The site on this DUF2922 domain-containing protein from Heyndrickxia posed a mixed chemical problem. An antibody had to cover a helix rich in small residues, pair with the exposed backbone of a nearby strand, and accommodate both a lysine and a glutamate. All structures and binding outcomes here were computed, and none was measured.

Target sequence: MKTLELQFVSEDGKTVRVAVDSPAEPVDTAKLKNAMAQILGSGVLVSPAGMPLTTMKAARLIEQNITDYTLQ

Starting antibody Fv: VH: QVQLVESGAEVKKPGSSVKVSCKASGGTSSSAYFSWVRQAPGRGLEWMGRFNLTSGSTNYAQNFPGRVTITADKSTSTVYMELRSLTSDDTAVYYCARFNPDYIIWVWGQGTMVTVSS VL: AIRMTQSPSTLSASVGDRVTITCRASQTISTFLAWYQQKPGKAPKLLIYDASKLESGVPSRFSGSGSGTEFTLTISSLQPDDFATYYCQQEQTLSYLTFGQGTRLEIK

HC and LC mark the antibody's heavy and light chains, each numbered sequentially.

## LC Q92→L

The LC Q92→L variant looked like a worse predicted binder than the starting design. In CDR-L3, the glutamine had made two hydrogen bonds to the backbone of target M56, one from its side chain and one from its main chain. Leucine lost both and leaned on target T55, suggesting an awkward fit beside the strand.

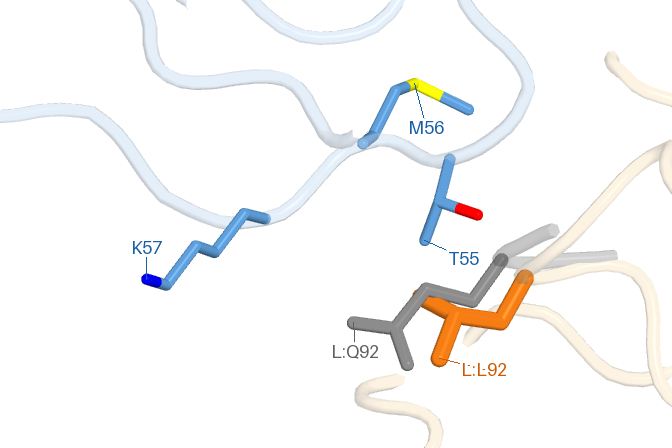
LC Q92→L beside target T55, M56 and K57, with the old side chain gray, the new one orange and target residues blue. Throughout, dashed lines are the polar contacts of just the one model drawn; only those that persist from model to model count as bonds in the text.

## HC R50→D + LC S95→G

With HC R50→D + LC S95→G, predicted association was strongly disfavored relative to the starting design. The CDR-H2 arginine had formed a salt bridge with target E11, and the CDR-L3 serine had hydrogen-bonded to target T54. The variant could not be placed reliably on the target. Putting an acid opposite E11 was a plausible cause, although glycine may also have loosened its loop.

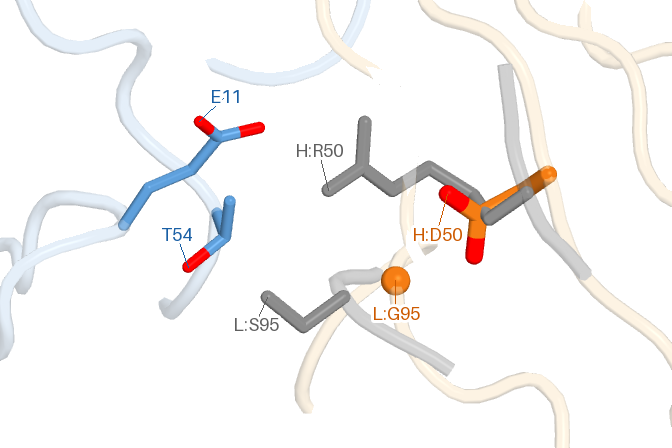
HC R50→D + LC S95→G, laid onto the earlier design's pose, with target E11 and T54.

## HC T54→N

Predicted binding after HC T54→N was about the same. Asparagine preserved this CDR-H2 residue's hydrogen bond to the backbone of target S42 but gave up packing against target G43, apparently a minor contact.

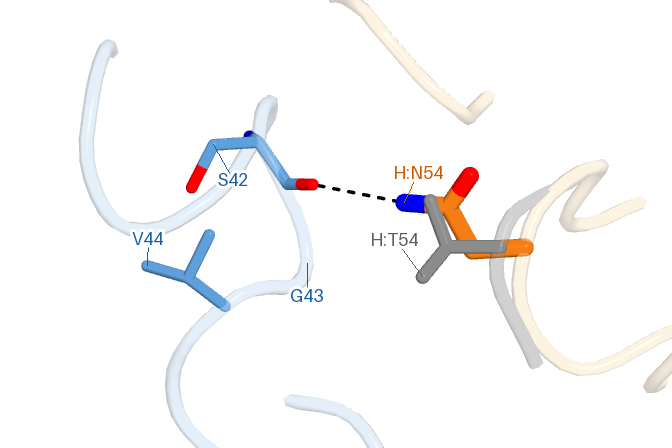
HC T54→N near target S42, G43 and V44.

## LC S95→D

The modelled interaction of the LC S95→D variant gained strength over the starting design. Aspartate still packed against target T54, without serine's hydrogen bond. Elsewhere, HC Y33 and HC N52 gained hydrogen bonds to target E11, while HC T54 lost its contacts with target S42 and G43. The benefit may therefore have been indirect. This variant became the working design.

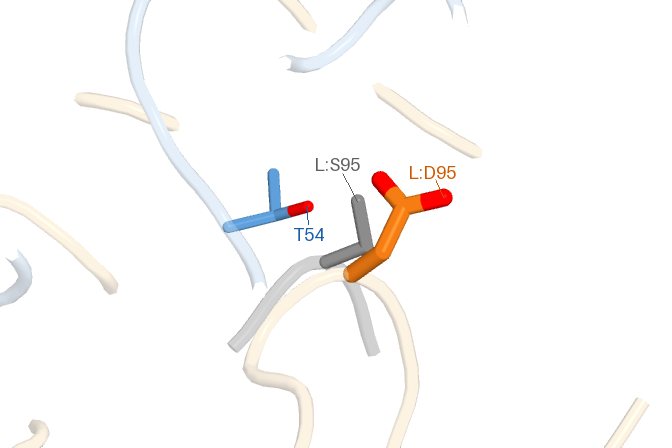
LC S95→D beside target T54.

## HC S30→D

Modeling suggested that, upon HC S30→D, the binder roughly retained its affinity. Both side chains only grazed target G41 from CDR-H1, so the added charge had no evident partner.

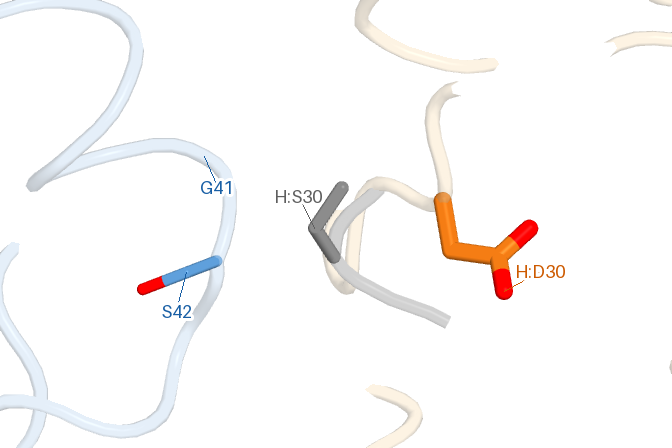
HC S30→D near target G41 and S42.

## HC P101→Y + LC D95→L

Benchmarked against the working design, HC P101→Y + LC D95→L ranked far lower for predicted binding. The CDR-H3 proline had rested on target A37 and Q38 in the helix. Tyrosine lay over Q38, G41 and S42 instead, and the main-chain hydrogen bond between HC A32 and target G41 disappeared. Leucine kept the packing on target T54. The large ring may have crowded the helix end, but neither mutation was tested alone.

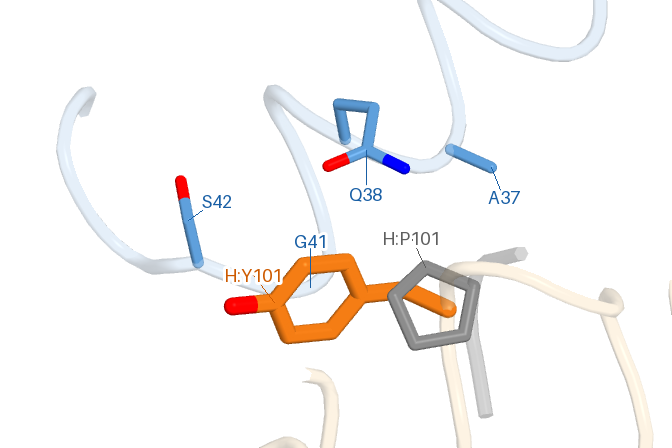
HC P101→Y with target A37, Q38, G41 and S42.

## LC Q92→L alongside LC D95

The LC Q92→L variant looked like a worse predicted binder than the working design. This time leucine kept the main-chain bond to target M56, trading only the side-chain bond for packing on target T55. HC Y33 and HC N52 released target E11, while HC T54 regained target S42 and G43. Losing the main-chain bond thus could not be the whole explanation for leucine's cost.

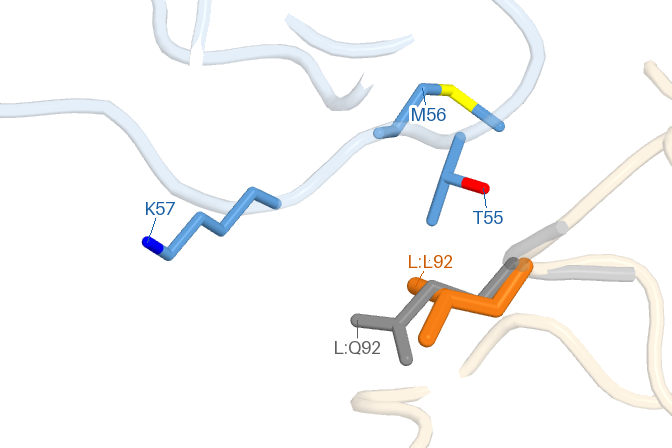
LC Q92→L beside target T55, M56 and K57.

## LC E91→D

For the binder carrying LC E91→D, predicted association was on par with the working design. Shortening this CDR-L3 acid preserved its charge and its marginal contact with target M56.

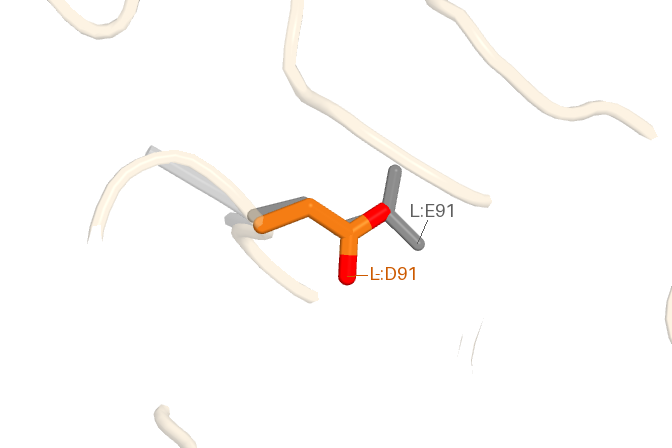
LC E91→D, with no target residue close enough to draw.

## HC P101→Y + HC D102→F

Predicted binding after HC P101→Y + HC D102→F was much weaker. Tyrosine again left target A37 for G41 and S42. Phenylalanine could not supply aspartate's hydrogen bond to target Q38, though its backbone bonded to target N34. Two large losses now shared the tyrosine, casting suspicion on it without isolating it.

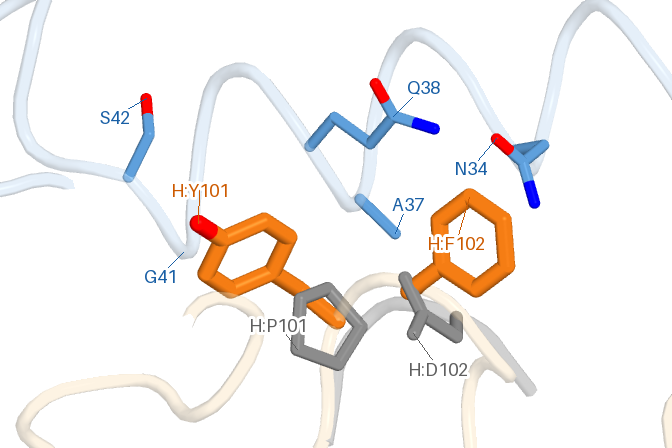
HC P101→Y + HC D102→F with target N34, A37, Q38, G41 and S42.

## HC I104→W

The modelled interaction of the HC I104→W variant lost much of its strength against the working design. Isoleucine in CDR-H3 had packed against target K33 and A37. Tryptophan left K33 and touched A37, L40 and M56. Despite these extra hydrophobic partners, the ring was probably too bulky for the space.

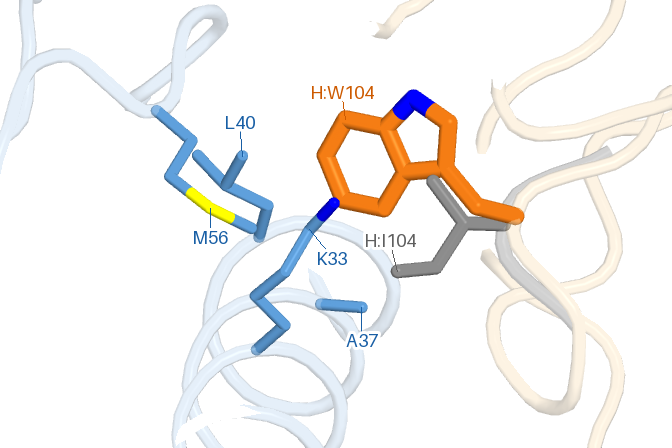
HC I104→W among target K33, A37, L40 and M56.

## HC T54→G + LC T93→Y

Modeling suggested that, upon HC T54→G + LC T93→Y, the binder lost considerable affinity. The CDR-L3 threonine had hydrogen-bonded to target T55 and the backbone of target T54, whereas tyrosine merely packed on T55. HC T54 had only brushed the target, and glycine made no lasting contact. HC N52 also lost its bond to target E11. The missing strand bonds seemed the likelier cause, though the mutations were not separated.

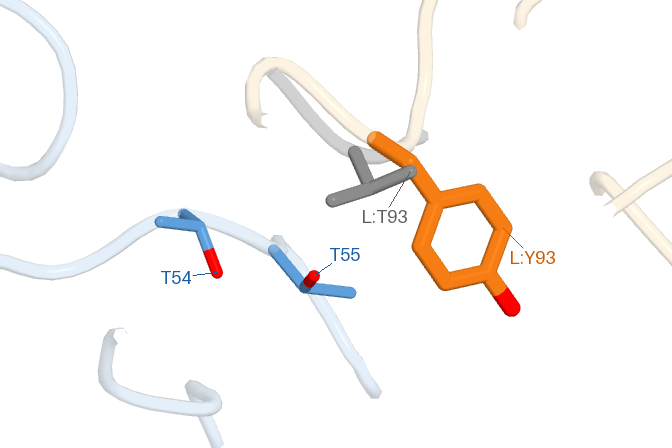
LC T93→Y beside target T54 and T55.

## LC Q92→M

Benchmarked against the working design, LC Q92→M ranked about equally for predicted binding. Methionine kept the main-chain bond to target M56 and lay along target T55, M56 and K57. That packing may have offset the loss of glutamine's side-chain bond.

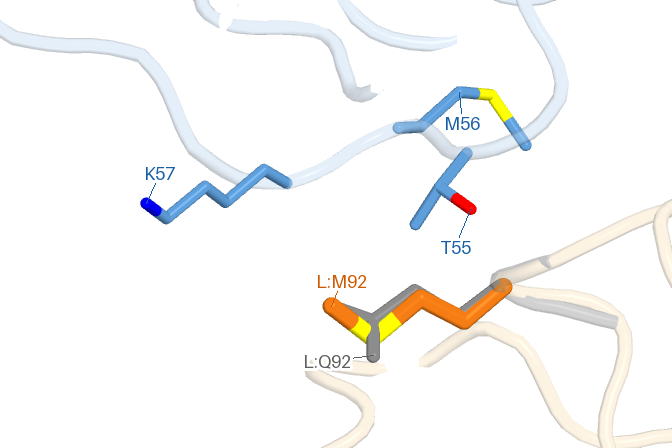
LC Q92→M beside target T55, M56 and K57.

## HC Y33→W + HC I105→T

The HC Y33→W + HC I105→T variant looked like a better predicted binder than the working design. In CDR-H1, tyrosine had hydrogen-bonded to target E11 and the backbone of target L53, packing on L53 and T54. Tryptophan bonded instead to the backbone of target L40 and packed on target G41 and T54.

HC T54 regained its bond to target S42 and packed on G43 and V44, while HC N52 lost target E11. HC position 105 had no steady contact in either form, making tryptophan the likelier contributor, though an indirect effect remained possible. Both mutations were carried forward.

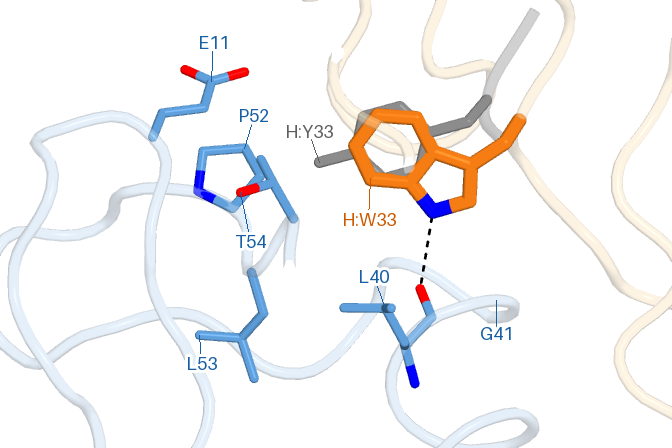
HC Y33→W with target E11, L40, G41, P52, L53 and T54.

## LC E91→V

For the binder carrying LC E91→V, predicted association was favored over the working design. Valine, like glutamate, scarcely reached target M56, so the contacts did not explain the gain. Removing a poorly accommodated charge may have helped. The mutation joined the working design.

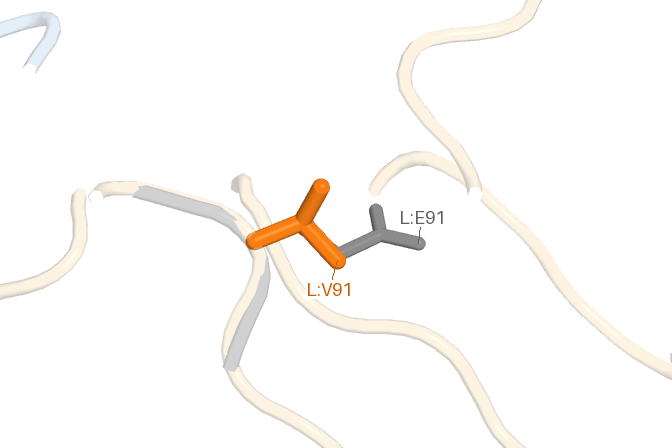
LC E91→V, with no target residue close enough to draw.

## LC V91→Q + LC Q92→P

Predicted binding after LC V91→Q + LC Q92→P was much weaker. LC position 91 remained marginal. Proline kept the main-chain bond to target M56 but lost the side-chain bond and packing on target T55. LC K53 no longer sat near the like-charged target K33, but any relief was outweighed. Proline may have strained the loop, and losing valine may have added to the cost.

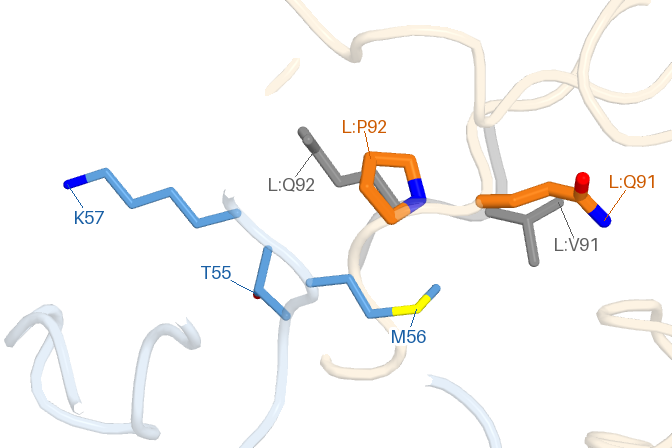
LC V91→Q + LC Q92→P with target T55, M56 and K57.

## HC W33→L

The modelled interaction of the HC W33→L variant lost strength against the working design. Leucine still touched target G41 but lost the bond to target L40 and packing on target T54. HC D102 also lost its backbone bond to target N34. The position appeared to reward a large ring able to donate a hydrogen bond.

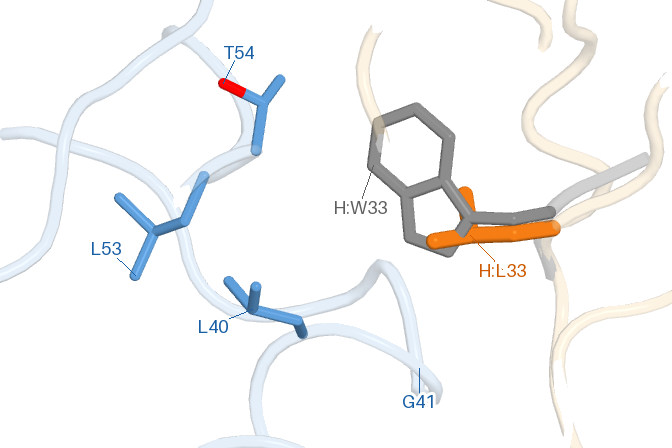
HC W33→L with target L40, G41, L53 and T54.

## LC Q92→V

Modeling suggested that, upon LC Q92→V, the binder roughly retained its affinity. Valine kept only the main-chain bond to target M56. Glutamine's side-chain bond therefore seemed dispensable, and the contacts left unexplained why leucine had fared worse than valine or methionine.

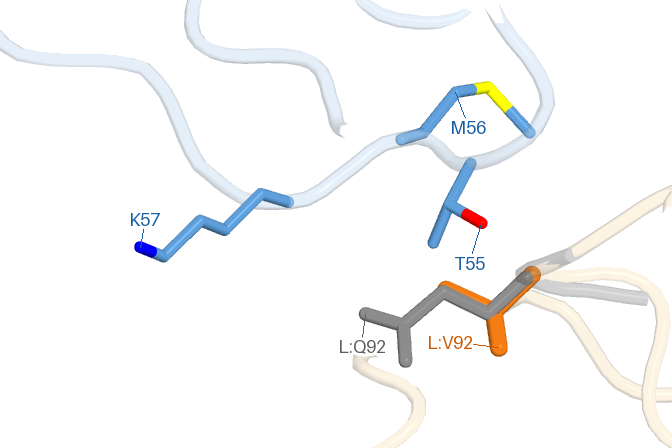
LC Q92→V beside target T55, M56 and K57.

## HC A32→Q + HC I104→Q

Benchmarked against the working design, HC A32→Q + HC I104→Q ranked about equally for predicted binding. In CDR-H1, HC Q32 kept the main-chain bond to target G41 and added one to the backbone of target L40. HC Q104 packed on target A37 but no longer on K33. HC W33 swapped target G41 for P52, and HC T54 lost target S42 and G43. Gains and losses may have cancelled, and neither mutation was kept.

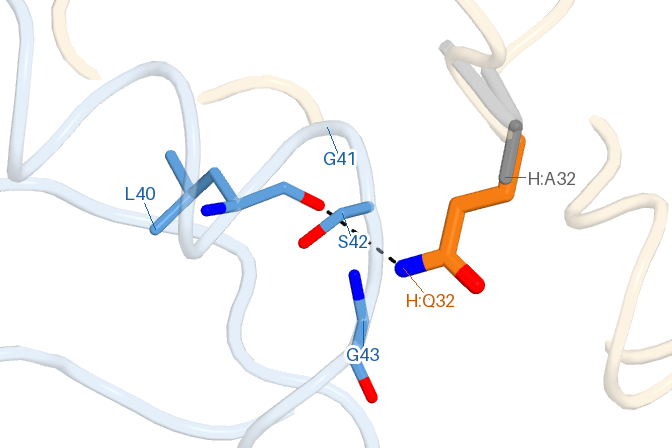
HC A32→Q near target L40, G41, S42 and G43.

## What the predictions favored

The best design carried HC Y33→W + HC I105→T + LC E91→V + LC S95→D. It had a confidently modelled interface and far better predicted binding than the start.

Final sequences: VH: QVQLVESGAEVKKPGSSVKVSCKASGGTSSSAWFSWVRQAPGRGLEWMGRFNLTSGSTNYAQNFPGRVTITADKSTSTVYMELRSLTSDDTAVYYCARFNPDYITWVWGQGTMVTVSS VL: AIRMTQSPSTLSASVGDRVTITCRASQTISTFLAWYQQKPGKAPKLLIYDASKLESGVPSRFSGSGSGTEFTLTISSLQPDDFATYYCQQVQTLDYLTFGQGTRLEIK

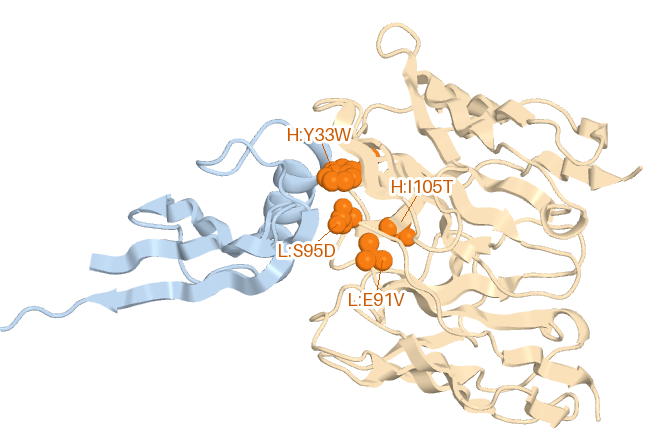
The final complex, with the target pale blue, the binder pale orange and side chains differing from the start as orange spheres.

Along the target helix, the predictions favored tryptophan at HC 33, bonding to the backbone of target L40, beside the main-chain bond from HC A32 to target G41. HC F99, P101 and I104 covered target A37, and HC D102 supplied a polar partner for target Q38. Every variant adding an aromatic ring at HC 101, 102 or 104 fared much worse, though only HC 104 was tested alone.

Along the strand, the favored design paired the backbones of LC 92 and LC 94 with target M56 and T54, and kept a small hydrogen-bonding threonine at LC 93. Glutamine, methionine or valine suited LC 92, with valine preferred at LC 91 and aspartate at LC 95. Salt bridges joined HC R50 to target E11 and LC D50 to target K33, the latter never varied. The predictions argued against leucine at LC 92 or HC 33 and, from paired mutations only, against proline at LC 92, tyrosine at LC 93 and an acid at HC 50.